The target is a YopX protein domain-containing protein.

Target sequence: MRGYRFRGKRLDNGEWVFGFGAFIWEDDGVKRAEIYSTCGVYDVDPETVGQYTGKKDEEKNEIFDGDKLYAPGNLDADLQYVGTVEWDDNDNRWEVASFHGRFEYIPDGCVVHGNRWDNPDLLGSEKV

Starting binder sequence: QINLLEMIDRFLERLMKGAEFLSPYGSTKSFFLAFLDELARENEDDDGKVVEKIKEEFKEEFDEDSDDDEDAESVFERARKRLAKYQ

Modelled complex:
């Protein structure tokens, strides 16, 4: 992976598109967003637009804004929810937050298991 | 079929109009150059070579300009005029 990376859900089919350019703007009070990729420019849902954090999880998957992170518990049998990736505008950093609290960074030892848009109810231990 | 020059021009138009952009590294010039770099890298044929040439020309121009003295609109308006020579 090289350069800037972004994702968003295409308005025409609901599928994620990944690219290296992204814009969000307003036309007549309506938010719009675009993702630029080698295959073209795609209109996406502005609420789903997210940046690559610059960090990969333990399985080498890129961690994006809105991803849900899990880590092994004391016993390596179950994955435990750690939090959801968020950008903090006040301190200009990535955070990982849950109802228990937050990390002011993206912790090591995690894997991506879902995201805020595809998996809004995914909390706690995952039944895998 | 991809019209790379049209994509570059559309990207510049968004930057000129002050659309919100997502840049992990802060400046509109670096965002545009990074976009061109990825576009060139992902296109291995003659189109990628043209994009690489365009990138190097804008890189030279951006090095000559003072960031403090110019609005993004005027910088990228000149970029669009230079792009027109490639049609």
């Amino acid at each position: 992976m090289r350069g800037y990376r972004f994702r968003g859900k295409r308005l025409d089919n609901g599928e994620w598109v990944f690219g290296f350019g992204a814009f969000i703007w307003e036309d007549d009070g309506v938010k719009r967003a675009e993702i630029y990729s080698t295959c073209g420019v795609y209109d996406v849902d502005p609420e789903t637009v997210g940046q690559y954090t610059g960090k990969k999880d333990e399985e080498k998957n890129e961690i994006f804004d809105g991803d849900k992170l899990y880590a092994p518990g004391n016993l390596d049998a179950d994955l435990q929810y750690v939090g959801t990736v968020e950008w903090d505008d006040n301190d200009n950093r990535w955070e990982v937050a849950s109802f228990h609290g937050r990390f002011e960074y993206i912790p090591d030892g995690c894997v991506v298991h879902g995201n805020r848009w595809d998996n809004p109810d995914l909390l706690g231990s995952e039944k895998v | 079929q991809i019209n790379l020059l049209e994509m570059i021009d559309r990207f510049l138009e968004r930057l000129m109009k002050g659309a919100e952009f997502l840049s992990p590294y802060g400046s509109t010039k670096s965002f545009f150059l990074a976009f061109l770099d990825e576009l060139a890298r992902e296109n291995e044929d003659d189109d990628g070579k043209v994009v690489e040439k365009i990138k190097e020309e804008f890189k030279e121009e951006f090095d000559e300009d003072s960031d403090d003295d110019e609005d993004a609109e005027s910088v990228f308006e000149r970029a669009r005029k230079r792009l027109a020579k490639y049609q």

All structures and binding effects described here are inferred by computation, not measured.

The first design changes the binder at three positions, S23→N, S30→L and F35→K, and scores far below the starting sequence. It yields no reliable model of the complex. The two serines only graze the target, whereas F35, on helix 2, rests against target F20 and Y36. A charged lysine probably suits that aromatic patch poorly. The starting binder remains the parent sequence, on which the next changes are made.

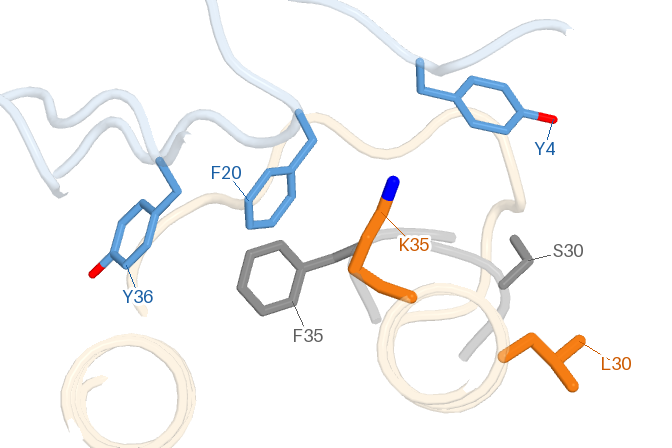
F35→K and S30→L near target Y4, F20 and Y36, with old side chains gray, new ones orange and target residues blue. Only one of the repeated predictions is pictured each time, with dashes for its possible hydrogen bonds; a bond that most other predictions lack is treated as absent in the text.

With E20→D and E38→D, the design scores level with the parent sequence and is not kept. Binder loop residue 20 still hydrogen-bonds to target I24, a backbone interaction that needs no particular side chain. Binder D38 stays against target F20 and adds a salt bridge to target R2, a gain perhaps offset as binder F31 and A34 leave target Y4.

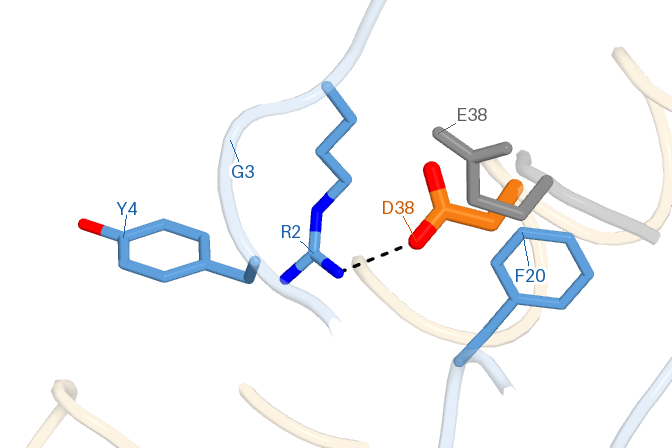
E38→D beside target R2, Y4 and F20.

Combining R14→M, E20→P and F31→N is predicted to weaken binding greatly. Methionine preserves the packing of R14 on target F23 and W25, but not its salt bridge to target E34. Proline, which has no amide hydrogen, loses the backbone bond to target I24. Asparagine gives up the contacts of F31 with target Y4, F6 and F23. Any of these losses could matter.

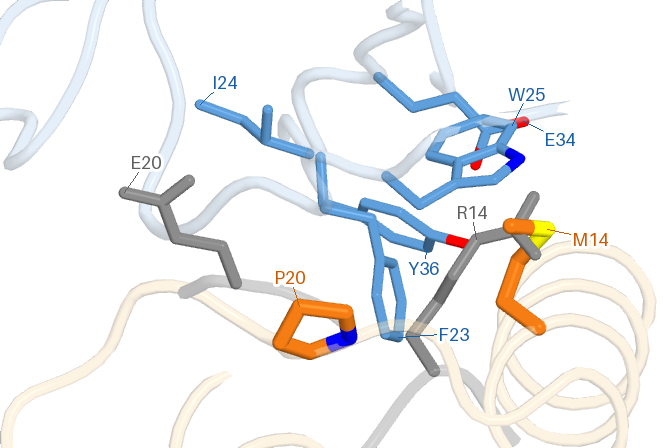
R14→M and E20→P with target F23, I24, W25 and E34.

The pair E38→Q and N43→Y scores below the parent sequence. Glutamine still meets target F20, and the tyrosine lies against target T38 and hydrogen-bonds to its backbone. Binder F31, however, loses target Y4 and F6, which may outweigh the new bond.

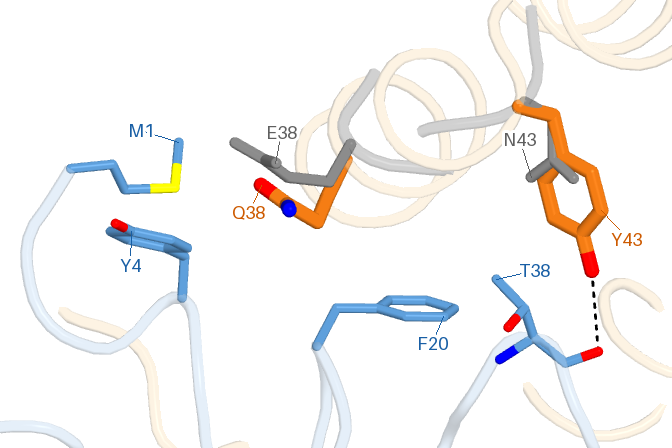
E38→Q and N43→Y near target F20 and T38, with the old binder overlaid on the new pose.

Making A34→N and R41→A leaves predicted binding about the same, so the parent sequence stays. Asparagine touches target Y4 just as alanine did. Removing binder R41 takes a positive charge away from target R2, but brings no evident benefit in this pairing.

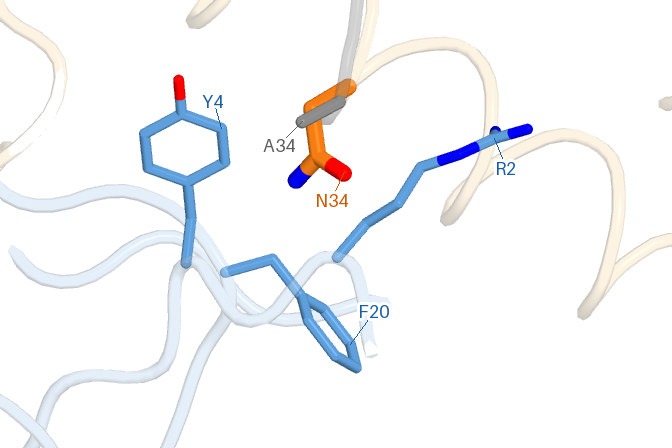
A34→N beside target R2, Y4 and F20.

A design carrying E20→K, S30→A and E42→L scores on a par with the parent sequence and is set aside. The backbone bond to target I24 survives the charge reversal at binder position 20, and S30 had little contact to lose. Leucine reaches target F20 as well as T38, while binder R41 comes near the like-charged target R5.

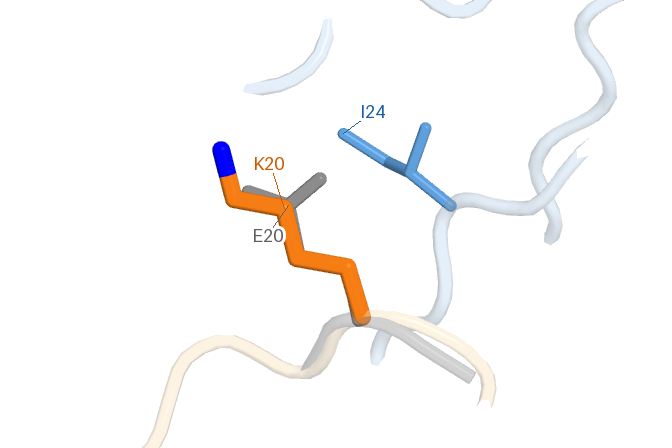
E20→K next to target I24.

Together, E20→P and F31→E are predicted to diminish binding sharply. Proline again forfeits the backbone bond to target I24, and glutamate makes no lasting contact where F31 lay among target Y4, F6 and F23. Those rings probably favor a large nonpolar partner, although both replacements of F31 come with the proline, so the effects cannot be separated.

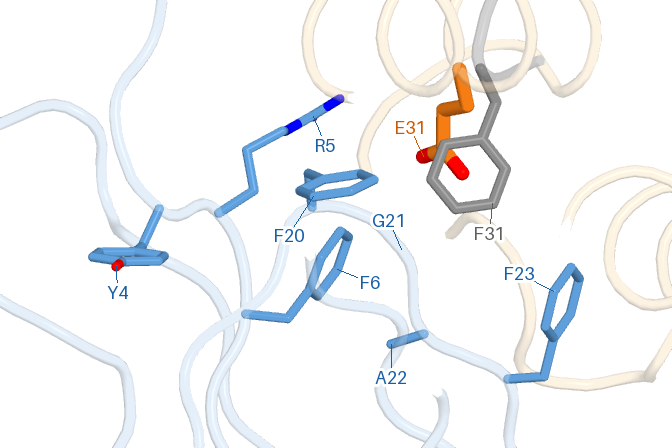
F31→E among target Y4, F6 and F23.

The changes F11→E, E20→D and A34→P put the design far below the parent sequence, with no dependable placement on the target. D20 was tolerated earlier, which points to the other two. Glutamate brings charge where binder F11 met target F23 and Y36, and proline may distort helix 2 beside target Y4.

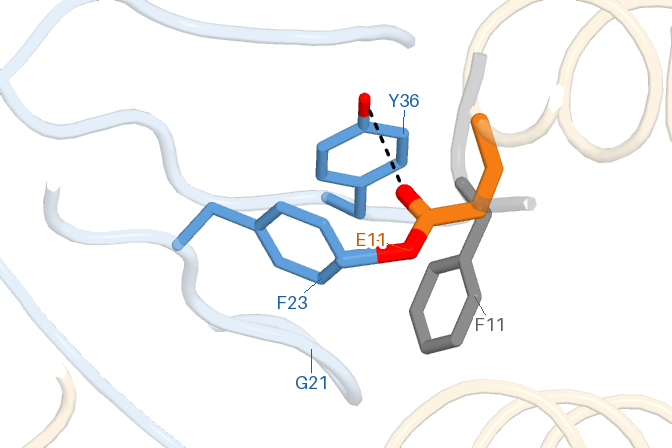
F11→E with target G21, F23 and Y36.

Introducing M7→I, A34→N and E42→A is predicted to strengthen binding. On helix 1, isoleucine keeps nonpolar contact with target Y36 and V41, though not G40. Binder N34 and A42 retain target Y4 and T38 respectively, and binder F31 gains target G21. Such small shifts do not clearly explain the improvement. This design becomes the parent sequence, with all three changes carried forward.

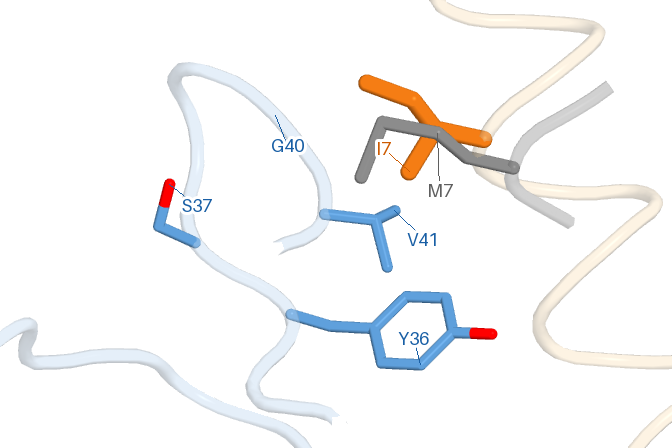
M7→I near target Y36, G40 and V41.

The next design, with E20→L, Y25→R and N34→I, scores far below this parent sequence. In the parent, binder Y25 lies on target M1 and hydrogen-bonds to the backbone of target M1 and R2. Arginine trades all this for contact with target Y4, which I34 hardly reaches. Leucine keeps the backbone bond to target I24, but binder F31 loses target F6 and F23. A loosened hold by the loop and helix 2 is a plausible cause.

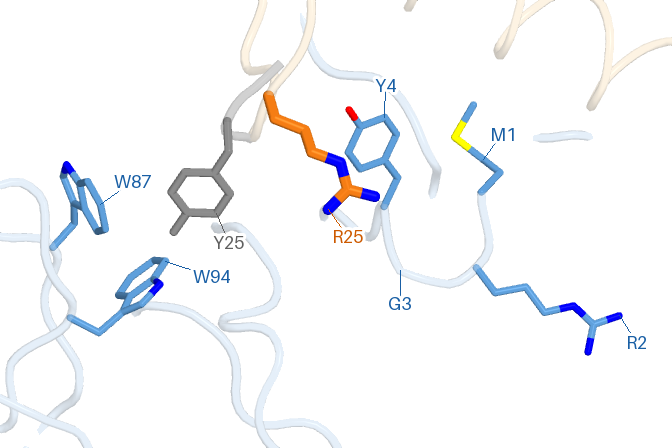
Y25→R beside target M1, R2 and Y4.

Applying R14→E, S23→Y and Y25→E is predicted to weaken binding substantially. At binder position 14, the salt bridge with target E34 gives way to two neighboring negative charges, which likely repel, and contact with target W25 disappears. Neither new loop residue engages the target steadily, so the hydrogen bonds of binder Y25 are lost too.

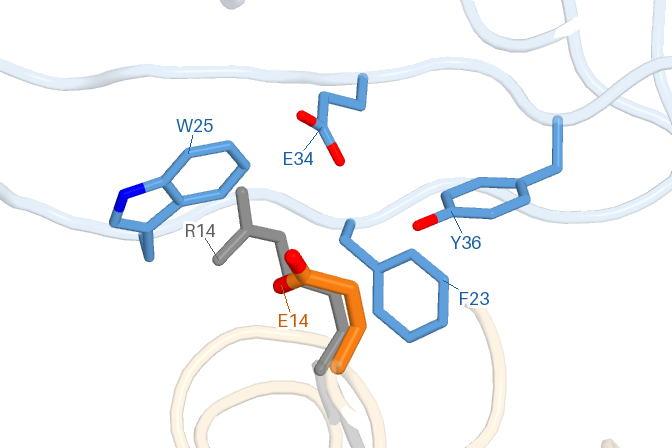
R14→E with target F23, W25 and E34.

With F11→M and F35→T, the design scores far below the parent sequence. Methionine still reaches target F23 and Y36, but threonine holds only target F20 and loses Y36. Binder F31 also parts from target Y4 and F6. Smaller side chains probably cover this aromatic surface less well than the two rings.

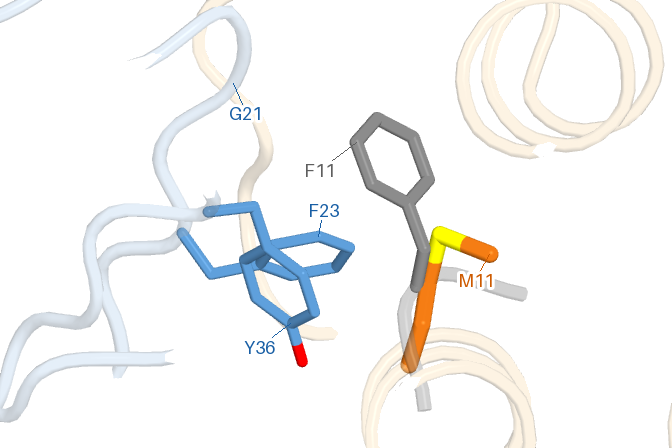
F11→M against target G21, F23 and Y36.

The combination P24→L, Y25→I and E38→L is predicted to diminish binding severely and gives no trustworthy bound structure. In the parent sequence, P24 lies along target R2, G3 and Y4, and E38 meets target F20. Replacing proline may relax the loop, and isoleucine has no hydroxyl to offer the target backbone at M1 and R2.

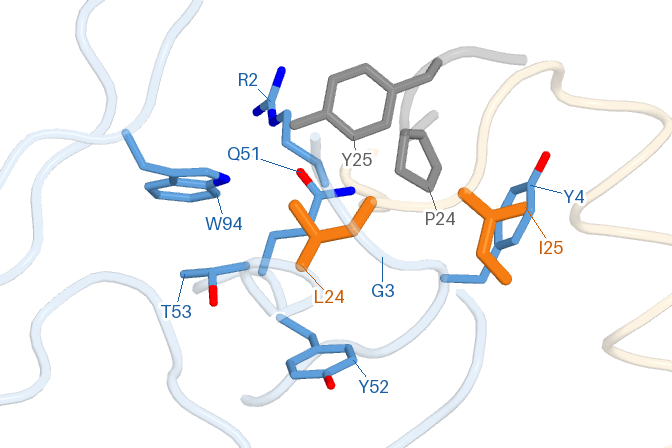
Y25→I and P24→L near target R2, G3 and Y4, with the variant overlaid on the earlier design's pose.

Pairing A19→H with L22→Q is predicted to boost binding. Where alanine touched only target F23, histidine also reaches target W25 and forms a backbone bond with target I24, in place of the one from binder E20. Glutamine largely gives up the packing of L22 on target F6 and A22, but binder F21 leaves target F23, meets F6 and pairs its backbone with A22. The gain may come from this resettling of the whole loop. Both changes enter the parent sequence.

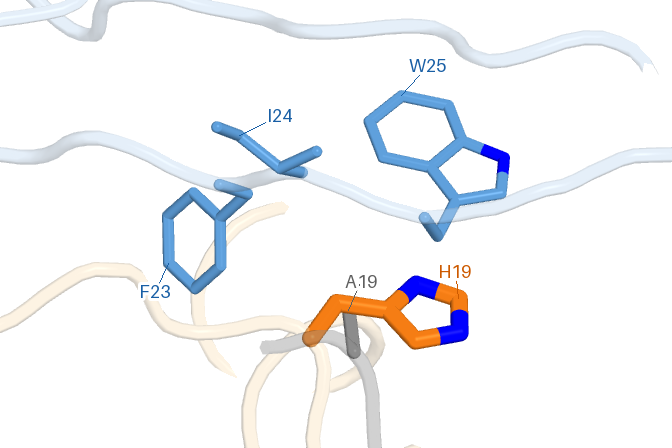
A19→H beside target F23, I24 and W25.

A design with G26→L, T28→L and E38→Q scores far below the updated parent sequence. Neither leucine finds a steady partner, while glutamine stays on target F20. Binder H19 loses its bond to target I24, and binder F31 loses target F23. The loop may need the flexibility of glycine, though Q38 also featured in an earlier decline.

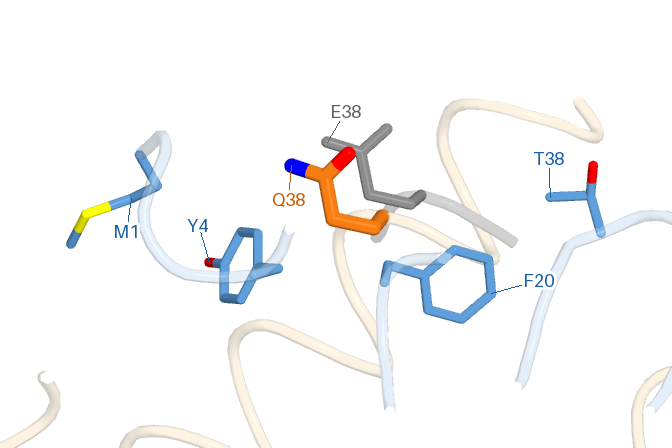
E38→Q near target Y4, F20 and T38.

Making R10→Y and N34→E is predicted to weaken binding greatly, and the complex cannot be modelled with confidence. Binder R10 had formed a salt bridge with target E34 while lying across target Y36 and V41, and tyrosine cannot supply that charge. The new acid, at a position facing target Y4, may also contribute.

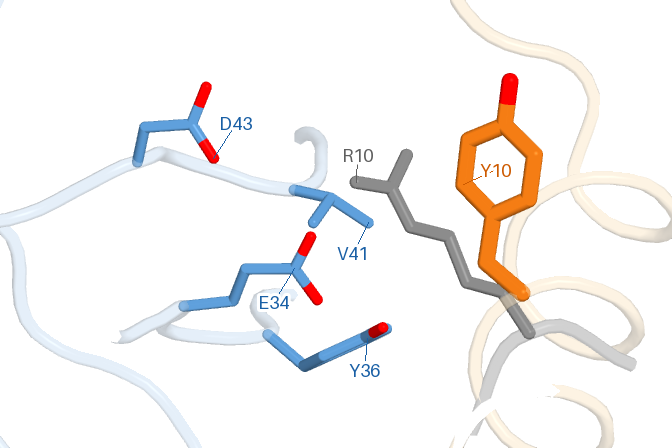
R10→Y with target E34, Y36, V41 and D43.

The changes R14→E, E20→D and E38→K give a design that scores far below the parent sequence. No reliable pose emerges, but repulsion between binder E14 and target E34 is again a likely factor. The other changes alter binder residues that lay against target F23 and F20.

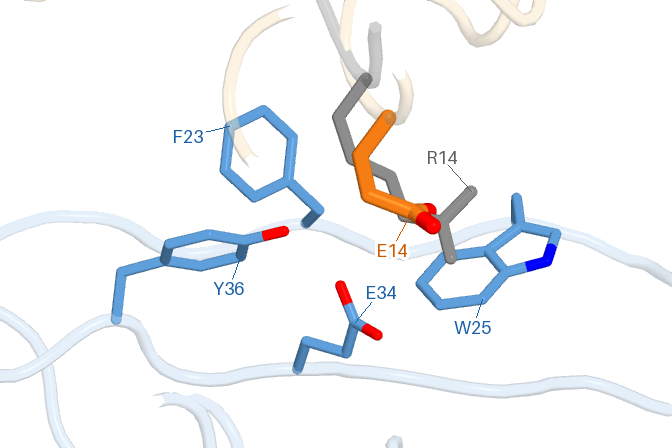
R14→E near target F23, W25 and E34, with the variant overlaid on the earlier design's pose.

Combining R10→A and F21→L is predicted to diminish binding by a wide margin. Alanine still contacts target Y36 but loses the salt bridge to target E34. Binder F21 had nestled among target F6, A22, I24, V49 and G50, whereas leucine touches only target F23 and lacks the backbone bond to A22. Both losses probably count.

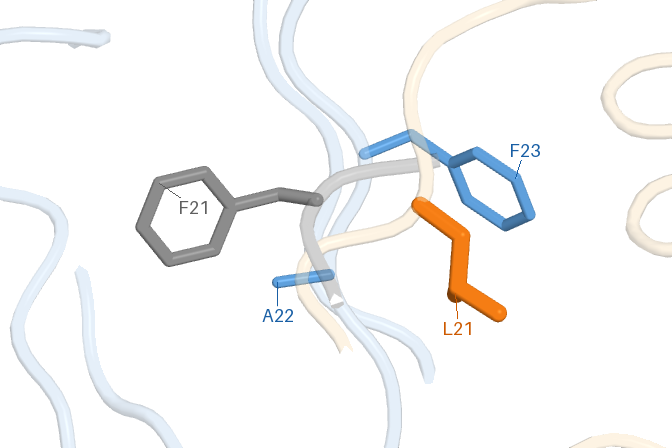
F21→L beside target A22 and F23, with the old binder overlaid on the new pose.

The best design overall carries M7→I, A19→H, L22→Q, A34→N and E42→A. It scores far above the starting binder, and its interface is predicted with confidence.

Final sequence: QINLLEIIDRFLERLMKGHEFQSPYGSTKSFFLNFLDELARANEDDDGKVVEKIKEEFKEEFDEDSDDDEDAESVFERARKRLAKYQ

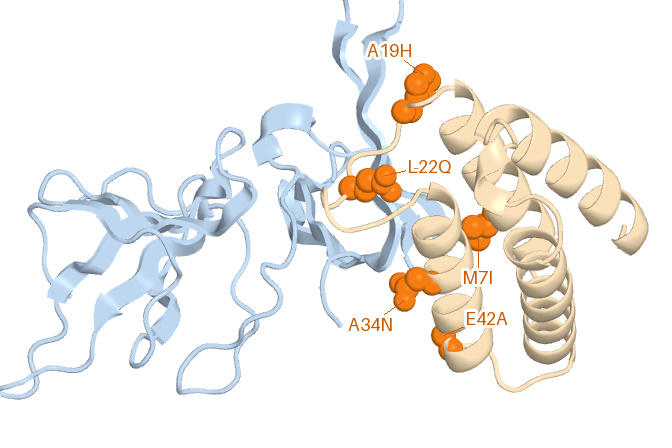
The whole final complex, with the target pale blue, the binder pale orange and side chains that differ from the start as orange spheres.

For this target, the predictions favor a binder that covers exposed aromatic residues with nonpolar side chains, especially rings. Binder F11, F31 and F35 together span target Y4, F6, F20, F23 and Y36, supported by binder I7 and L15. They also favor arginine at binder positions 10 and 14, where it both pairs with target E34 and lies against nearby rings. The preferred loop makes backbone bonds to the target strand at A22 and I24, with binder H19 against target F23 and W25, and binder F21 tucked beside target F6 and V49.

Binder positions 20, 34, 41 and 42 accept some variety, while position 38 fares best with an acidic side chain. Because changes were always made in groups, these preferences remain inferences. The predictions argue against charged or smaller residues in place of the interface phenylalanines, an acid facing target E34, proline at binder position 20 or 34, and disturbing the binder's P24, Y25 and G26 stretch.